The binder covered a largely helical surface of the hydrogenase 3 maturation endopeptidase HyCI from Synergistota, where a nonpolar patch of isoleucine, leucine, methionine and proline lay beside polar and charged side chains. The starting design was a 65-residue minibinder with three helices. All structures and outcomes described here came from computational prediction, and none was measured experimentally.

Target sequence: MRHTVLWCVGNPLLQDDGAGPALFTILEGAAPEQLRVVNCETTPENFIAPLTRAIRNDSVHLLIVDAAEMGLPGGAVRRMRLDEFAGVAFGTHGIPLPMLLAPLLQELEVTVLGIQPARRGFGDSLSPEVSLAVDTLAPLLLEGRWNEVKAYQENCSPR

Starting binder sequence: NAFHRILRENYEDFRNSGDEADRRYAEMLREALDVEDEETAYELWVRALRQWLDARDRERRRRRR

Here is the predicted structure of the unmutated complex.
Amino acid sequence: MRHTVLWCVGNPLLQDDGAGPALFTILEGAAPEQLRVVNCETTPENFIAPLTRAIRNDSVHLLIVDAAEMGLPGGAVRRMRLDEFAGVAFGTHGIPLPMLLAPLLQELEVTVLGIQPARRGFGDSLSPEVSLAVDTLAPLLLEGRWNEVKAYQENCSPR
Amino acid sequence: NAFHRILRENYEDFRNSGDEADRRYAEMLREALDVEDEETAYELWVRALRQWLDARDRERRRRRR
């Protein structure tokens, strides 16, 4: 049995950077047994200890939902490797996710689902584009269908 | 500093485990908690974690028999 841990990353007070926490709100209480949903918000480093314990006993797939500056229309969602995410990471505080996870990568399968922000700045609500992306992504994750998310293509770089 | 917080939380989470490898990991983290330099603290965490993972891999090989 594969255990999937979903890290919902982002700042709920910075408009579209709050996409991860907004997704958590939809998923909590609804997630199936094999999908553990975690509301990391801006401090994913606080969840390294539970993640370390999880890999001791089981094979773990870490899914991460976070904002990504991909040069795409707001609300676009892409599936990427952690090393691809390093080049498009957006609005991070503290330790960058690639650095935080580097010591565990031999033990983890990691998939990042990046959401392109449409709006930036203070605010506790999502843009319509990102809100729709979150609402569309939630049922896909509950059904284990994250591999259907379009793969990130590096030659679509921002600019 | 964020690495000090990681060290602290991992130390507290593993220090009272019934598993010796977990306790050894915590002990290595205790030594690192006094380090102020962020890059040095990160390197110490990586070293401690690697040794913990090696112990887990040795245990898994024994159990497969």

Each mutant was made from, and compared with, the parent sequence, meaning the best design at that point. All changes were in the binder.

## Mutant 1: D13Q

Asp13, in helix 1, rested against target Ala49 and held target Arg53 through a salt bridge and a backbone hydrogen bond. With glutamine, predicted affinity was lower, and Asp13 was retained. The mutant could not be placed reliably on the target, possibly because a neutral amide cannot replace the charge pairing with arginine.

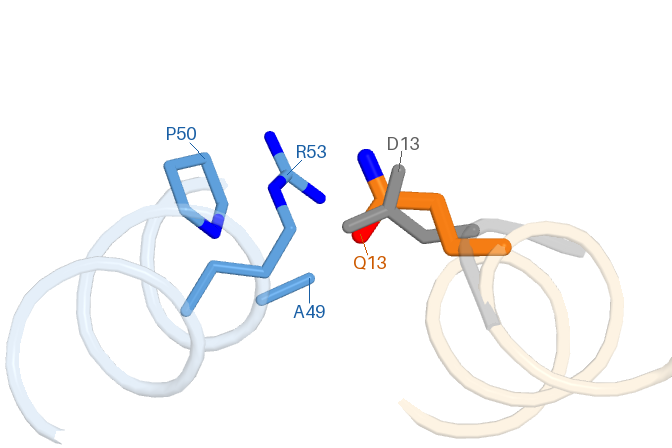
D13Q beside target Ala49, Pro50 and Arg53, with the old side chain in gray, the new one in orange and target residues in blue. These views use one predicted model apiece and draw its polar contacts as dashes; the description keeps to bonds found in a majority of the models.

## Mutant 2: R50Q

Arg50, in helix 3, had no persistent contact with the target. Glutamine gave a predicted gain and entered the parent sequence. It formed no lasting interaction either, so the contacts did not explain the result.

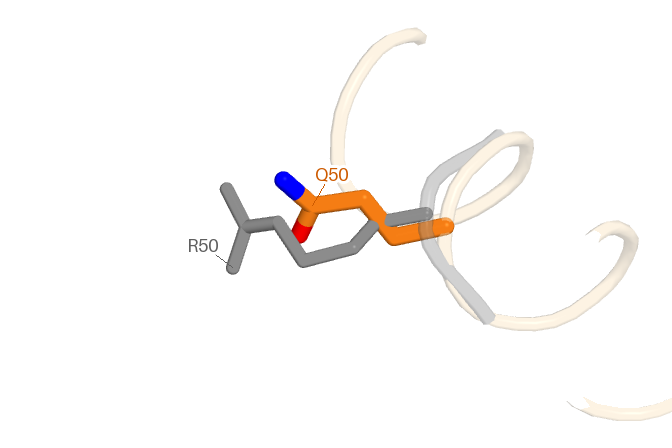
R50Q, with no target residue near enough to be drawn.

## Mutant 3: R56I

The binder's Arg56, in helix 3, lay against the target's Arg56, hydrogen-bonded to the backbone of target Ile55 and formed a salt bridge with target Glu107. The isoleucine mutant was predicted to bind better and became the parent sequence.

Ile56 kept only the packing against target Arg56, which gained a salt bridge from binder Glu59. Removing a neighboring positive charge may have helped this target arginine settle among the binder's acidic groups, outweighing the lost polar bonds.

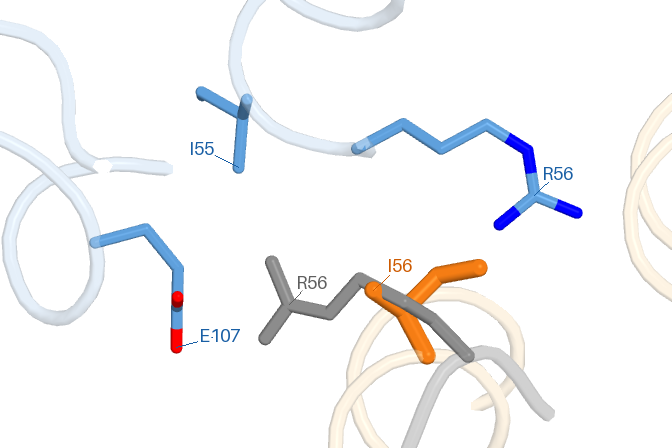
R56I with target Ile55, Arg56 and Glu107.

## Mutant 4: D19N+Y25L

Asp19, in the loop after helix 1, formed a salt bridge with target Arg56, whereas Tyr25, in helix 2, had no regular partner on the target. Together the changes were predicted to be helpful, and both were carried forward.

Asn19 only grazed target Arg56, and Leu25 stayed out of the interface. Other contacts shifted: binder Phe14 moved from target Arg53 to Arg56, and binder Ile6 and Glu9 reached target Ile48 and Ala49, respectively. Helix 1 may have seated better, but neither change could be credited alone.

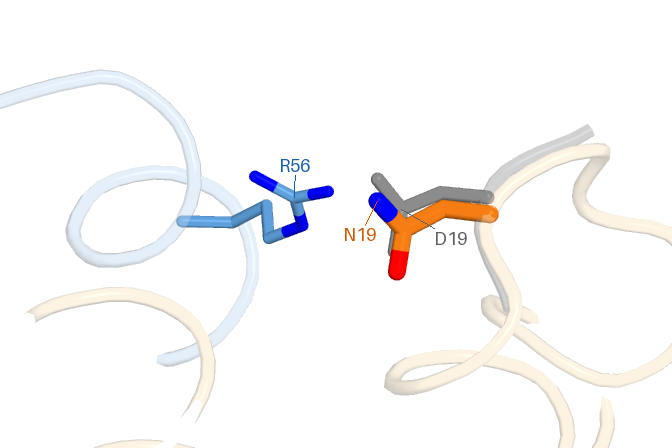
D19N near target Arg56, with the old binder superimposed on the new pose.

## Mutant 5: F3Y

Phe3, early in helix 1, brushed target Ile95. Tyrosine made a poorer predicted binder and was not kept. Tyr3 pressed more closely on Ile95, but binder Glu9 lost contact with target Ala49. The added hydroxyl may have been ill suited to this nonpolar site.

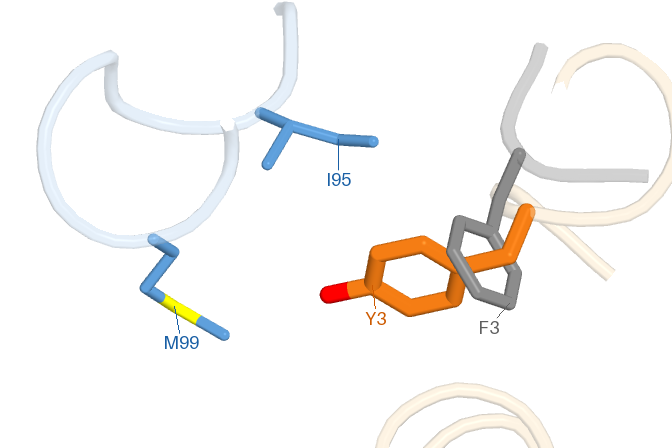
F3Y beside target Ile95 and Met99.

## Mutant 6: W45Y

Trp45, in helix 3, sat against target Ile48 and Pro103. Predicted affinity was higher with tyrosine, which joined the parent sequence.

Tyr45 contacted target Leu100 and Pro103 and hydrogen-bonded to the Leu100 backbone. Binder Phe3 and Ile6 also reached Leu100, while binder Asn10 gained a hydrogen bond to the backbone of target Ala49. The smaller ring probably let helix 1 close in while its hydroxyl supplied a polar anchor.

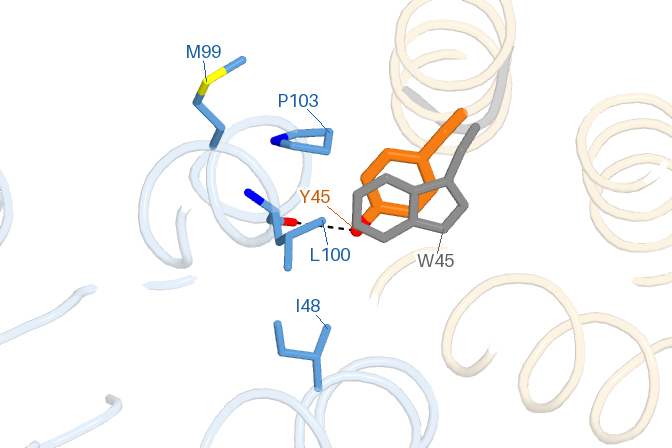
W45Y among target Ile48, Met99, Leu100 and Pro103.

## Mutant 7: D13E

Binder Asp13 still touched target Arg53 and formed a salt bridge with it. Lengthening it to glutamate caused a large predicted loss, so aspartate stayed. The salt bridge survived, but target Ala49 lost its contact with binder Glu9 and its hydrogen bond with binder Asn10. The extra methylene may have displaced helix 1.

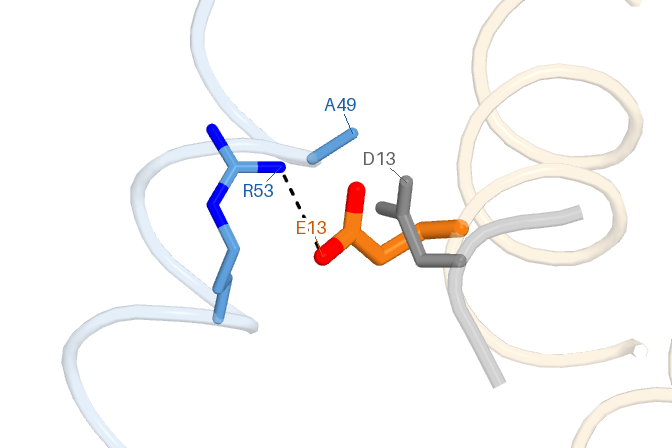
D13E with target Ala49 and Arg53.

## Mutant 8: W52F

Trp52, in helix 3, lay across target Thr52 and Arg56. The phenylalanine mutant was predicted to bind far worse and was discarded. Phe52 touched the same residues, but binder Ala2, Glu9 and Asn10 lost packing against the target. The larger indole may have supported the position of helix 1.

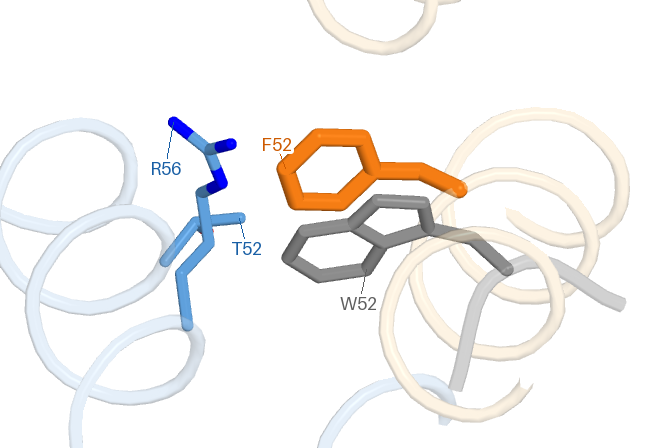
W52F against target Thr52 and Arg56.

## Mutant 9: D57S

Asp57, in helix 3, sat close to the like charge of target Glu107. Serine left predicted affinity about the same and was not adopted. Ser57 hydrogen-bonded to Glu107, so trading an apparent repulsion for a polar bond seemed to matter little, perhaps because water screened this edge of the interface.

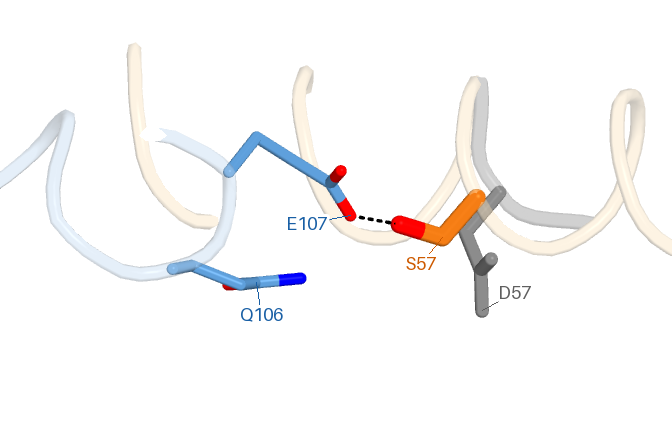
D57S near target Gln106 and Glu107.

## Mutant 10: Y45M

Binder Tyr45 rested on target Leu100 and Pro103 and bonded to the Leu100 backbone. Methionine was predicted to be very harmful, and tyrosine remained. No dependable binding arrangement emerged, plausibly because the flexible thioether offered neither the hydroxyl of tyrosine nor the aromatic surface it shares with tryptophan.

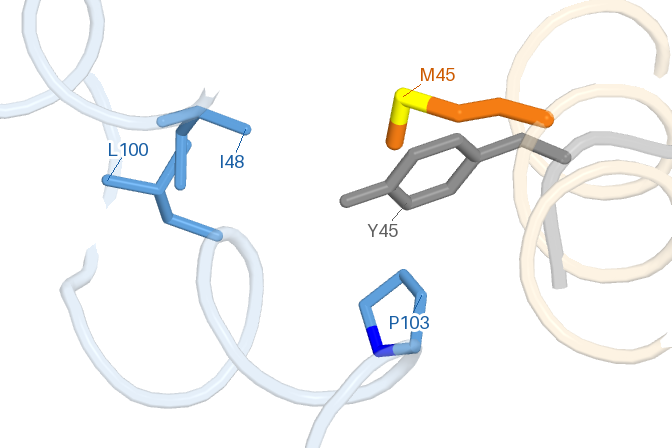
Y45M with target Ile48, Leu100 and Pro103.

## Mutant 11: D13E+L49M

Binder Asp13 paired with target Arg53, while Leu49, in helix 3, touched target Pro103 and Leu104. The double mutant was a much poorer predicted binder, and neither change was kept. Both new side chains retained those partners. Since D13E alone had caused a large predicted loss, it could account for this one, leaving the effect of L49M unresolved.

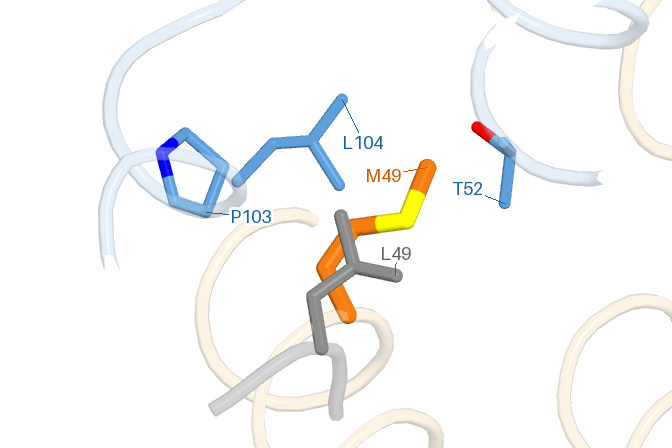
L49M beside target Thr52, Pro103 and Leu104.

## Mutant 12: F3I

Binder Phe3 now contacted both Ile95 and Leu100 of the target. Predicted affinity was far lower with isoleucine, and the parent sequence stood.

Ile3 reached only Ile95. Binder Arg5 gained a salt bridge with target Glu45, but binder Glu9 and Asn10 lost interactions around target Ala49 and Thr52. The shorter, branched side chain may have let helix 1 tilt.

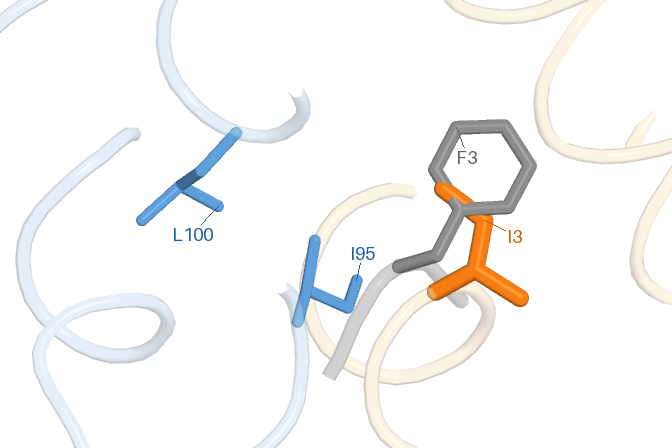
F3I with target Ile95 and Leu100.

## Mutant 13: Q50E

Binder Gln50 made only glancing contact with target Gln106. Glutamate was predicted to be harmless but brought no clear gain, so glutamine stayed. Glu50 merely skimmed target Pro103 and Gln106. The earlier predicted gain here may therefore have owed more to removing arginine than to adding glutamine.

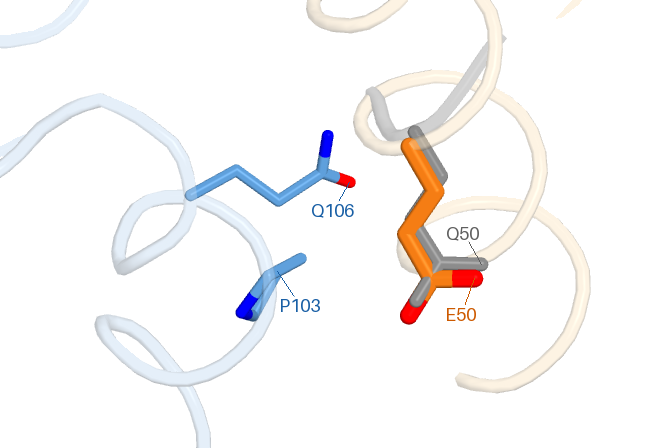
Q50E near target Pro103 and Gln106.

## Mutant 14: D13Y

Tyrosine replaced binder Asp13, the salt-bridge partner of target Arg53. A large predicted loss followed, and the change was dropped. The mutant's position on the target was uncertain. Taken with glutamine and glutamate, the result suggested that this site needed both a short side chain and a negative charge.

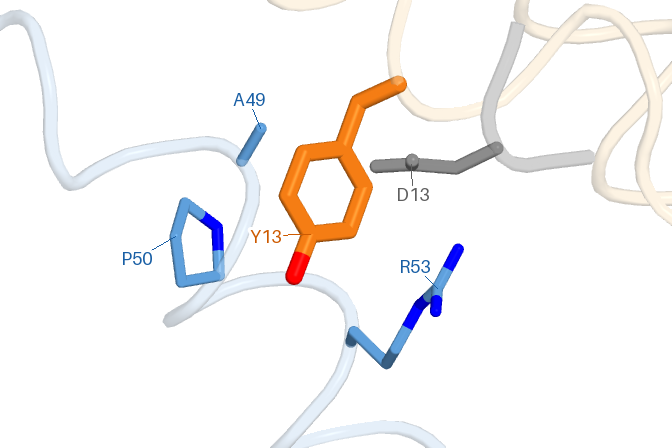
D13Y beside target Ala49, Pro50 and Arg53.

## Mutant 15: W52Q

Binder Trp52, which covered target Thr52 and Arg56, was changed to glutamine. This mutant was predicted to bind much worse and was set aside. It yielded no trustworthy model of the complex. As with phenylalanine, the likely cause was loss of the broad indole surface.

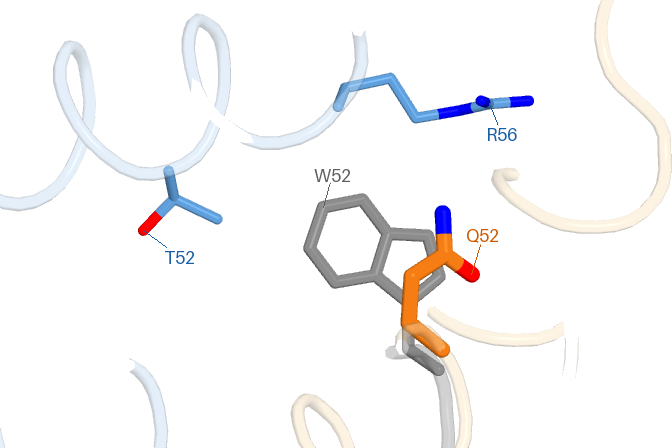
W52Q with target Thr52 and Arg56, the mutant superimposed on the earlier design's pose.

## Mutant 16: R5K

Arg5, in helix 1, hydrogen-bonded to target Asn46. Predicted affinity was essentially unchanged with lysine, and arginine was retained. Lys5 scarcely reached Asn46, suggesting that the hydrogen bond had contributed little.

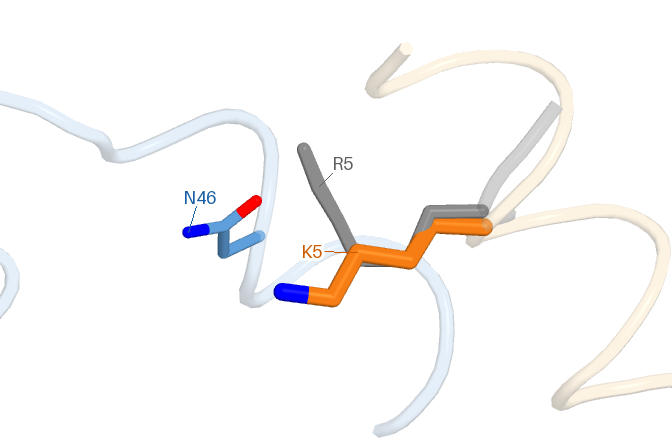
R5K next to target Asn46.

## The resulting design

The best design was mutant 6, which carried D19N+Y25L+W45Y+R50Q+R56I and was a far better predicted binder than the starting design.

Final binder sequence: NAFHRILRENYEDFRNSGNEADRRLAEMLREALDVEDEETAYELYVRALQQWLDAIDRERRRRRR

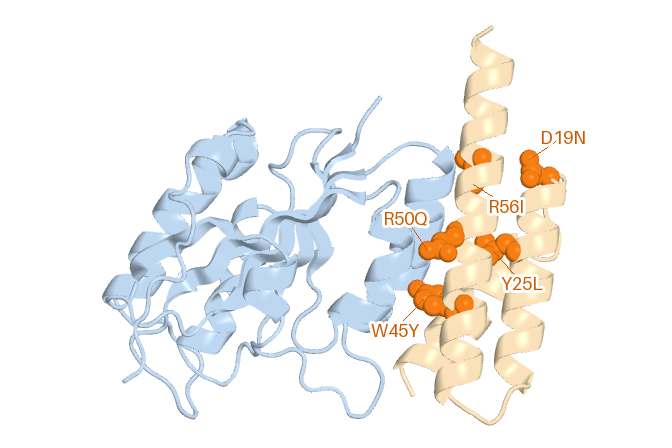
The whole final complex, with the target in pale blue, the binder in pale orange and side chains that differ from the start as orange spheres.

On the target's nonpolar patch, the predictions favored aromatic binder residues: Phe3 against target Ile95 and Leu100, and Tyr45 on target Pro103 with its hydroxyl bonded to the Leu100 backbone. Binder Ile6, Tyr42, Val46 and Leu49 completed this face, and Asn10 bonded to target Ala49 and Thr52, although none of these was tested alone.

Around the target's arginines, they favored a short acid at binder position 13 for Arg53, and tryptophan at 52 and a nonpolar residue at 56 for Arg56, which also paired with binder Asp22 and Glu59. Binder positions 5 and 57 tolerated the changes tried, and position 50 accepted glutamine or glutamate.

For the binder, the predictions argued against lengthening or neutralizing Asp13, shrinking Trp52, removing the ring at position 3 or 45, adding a hydroxyl to Phe3, and keeping arginine at position 50 or 56.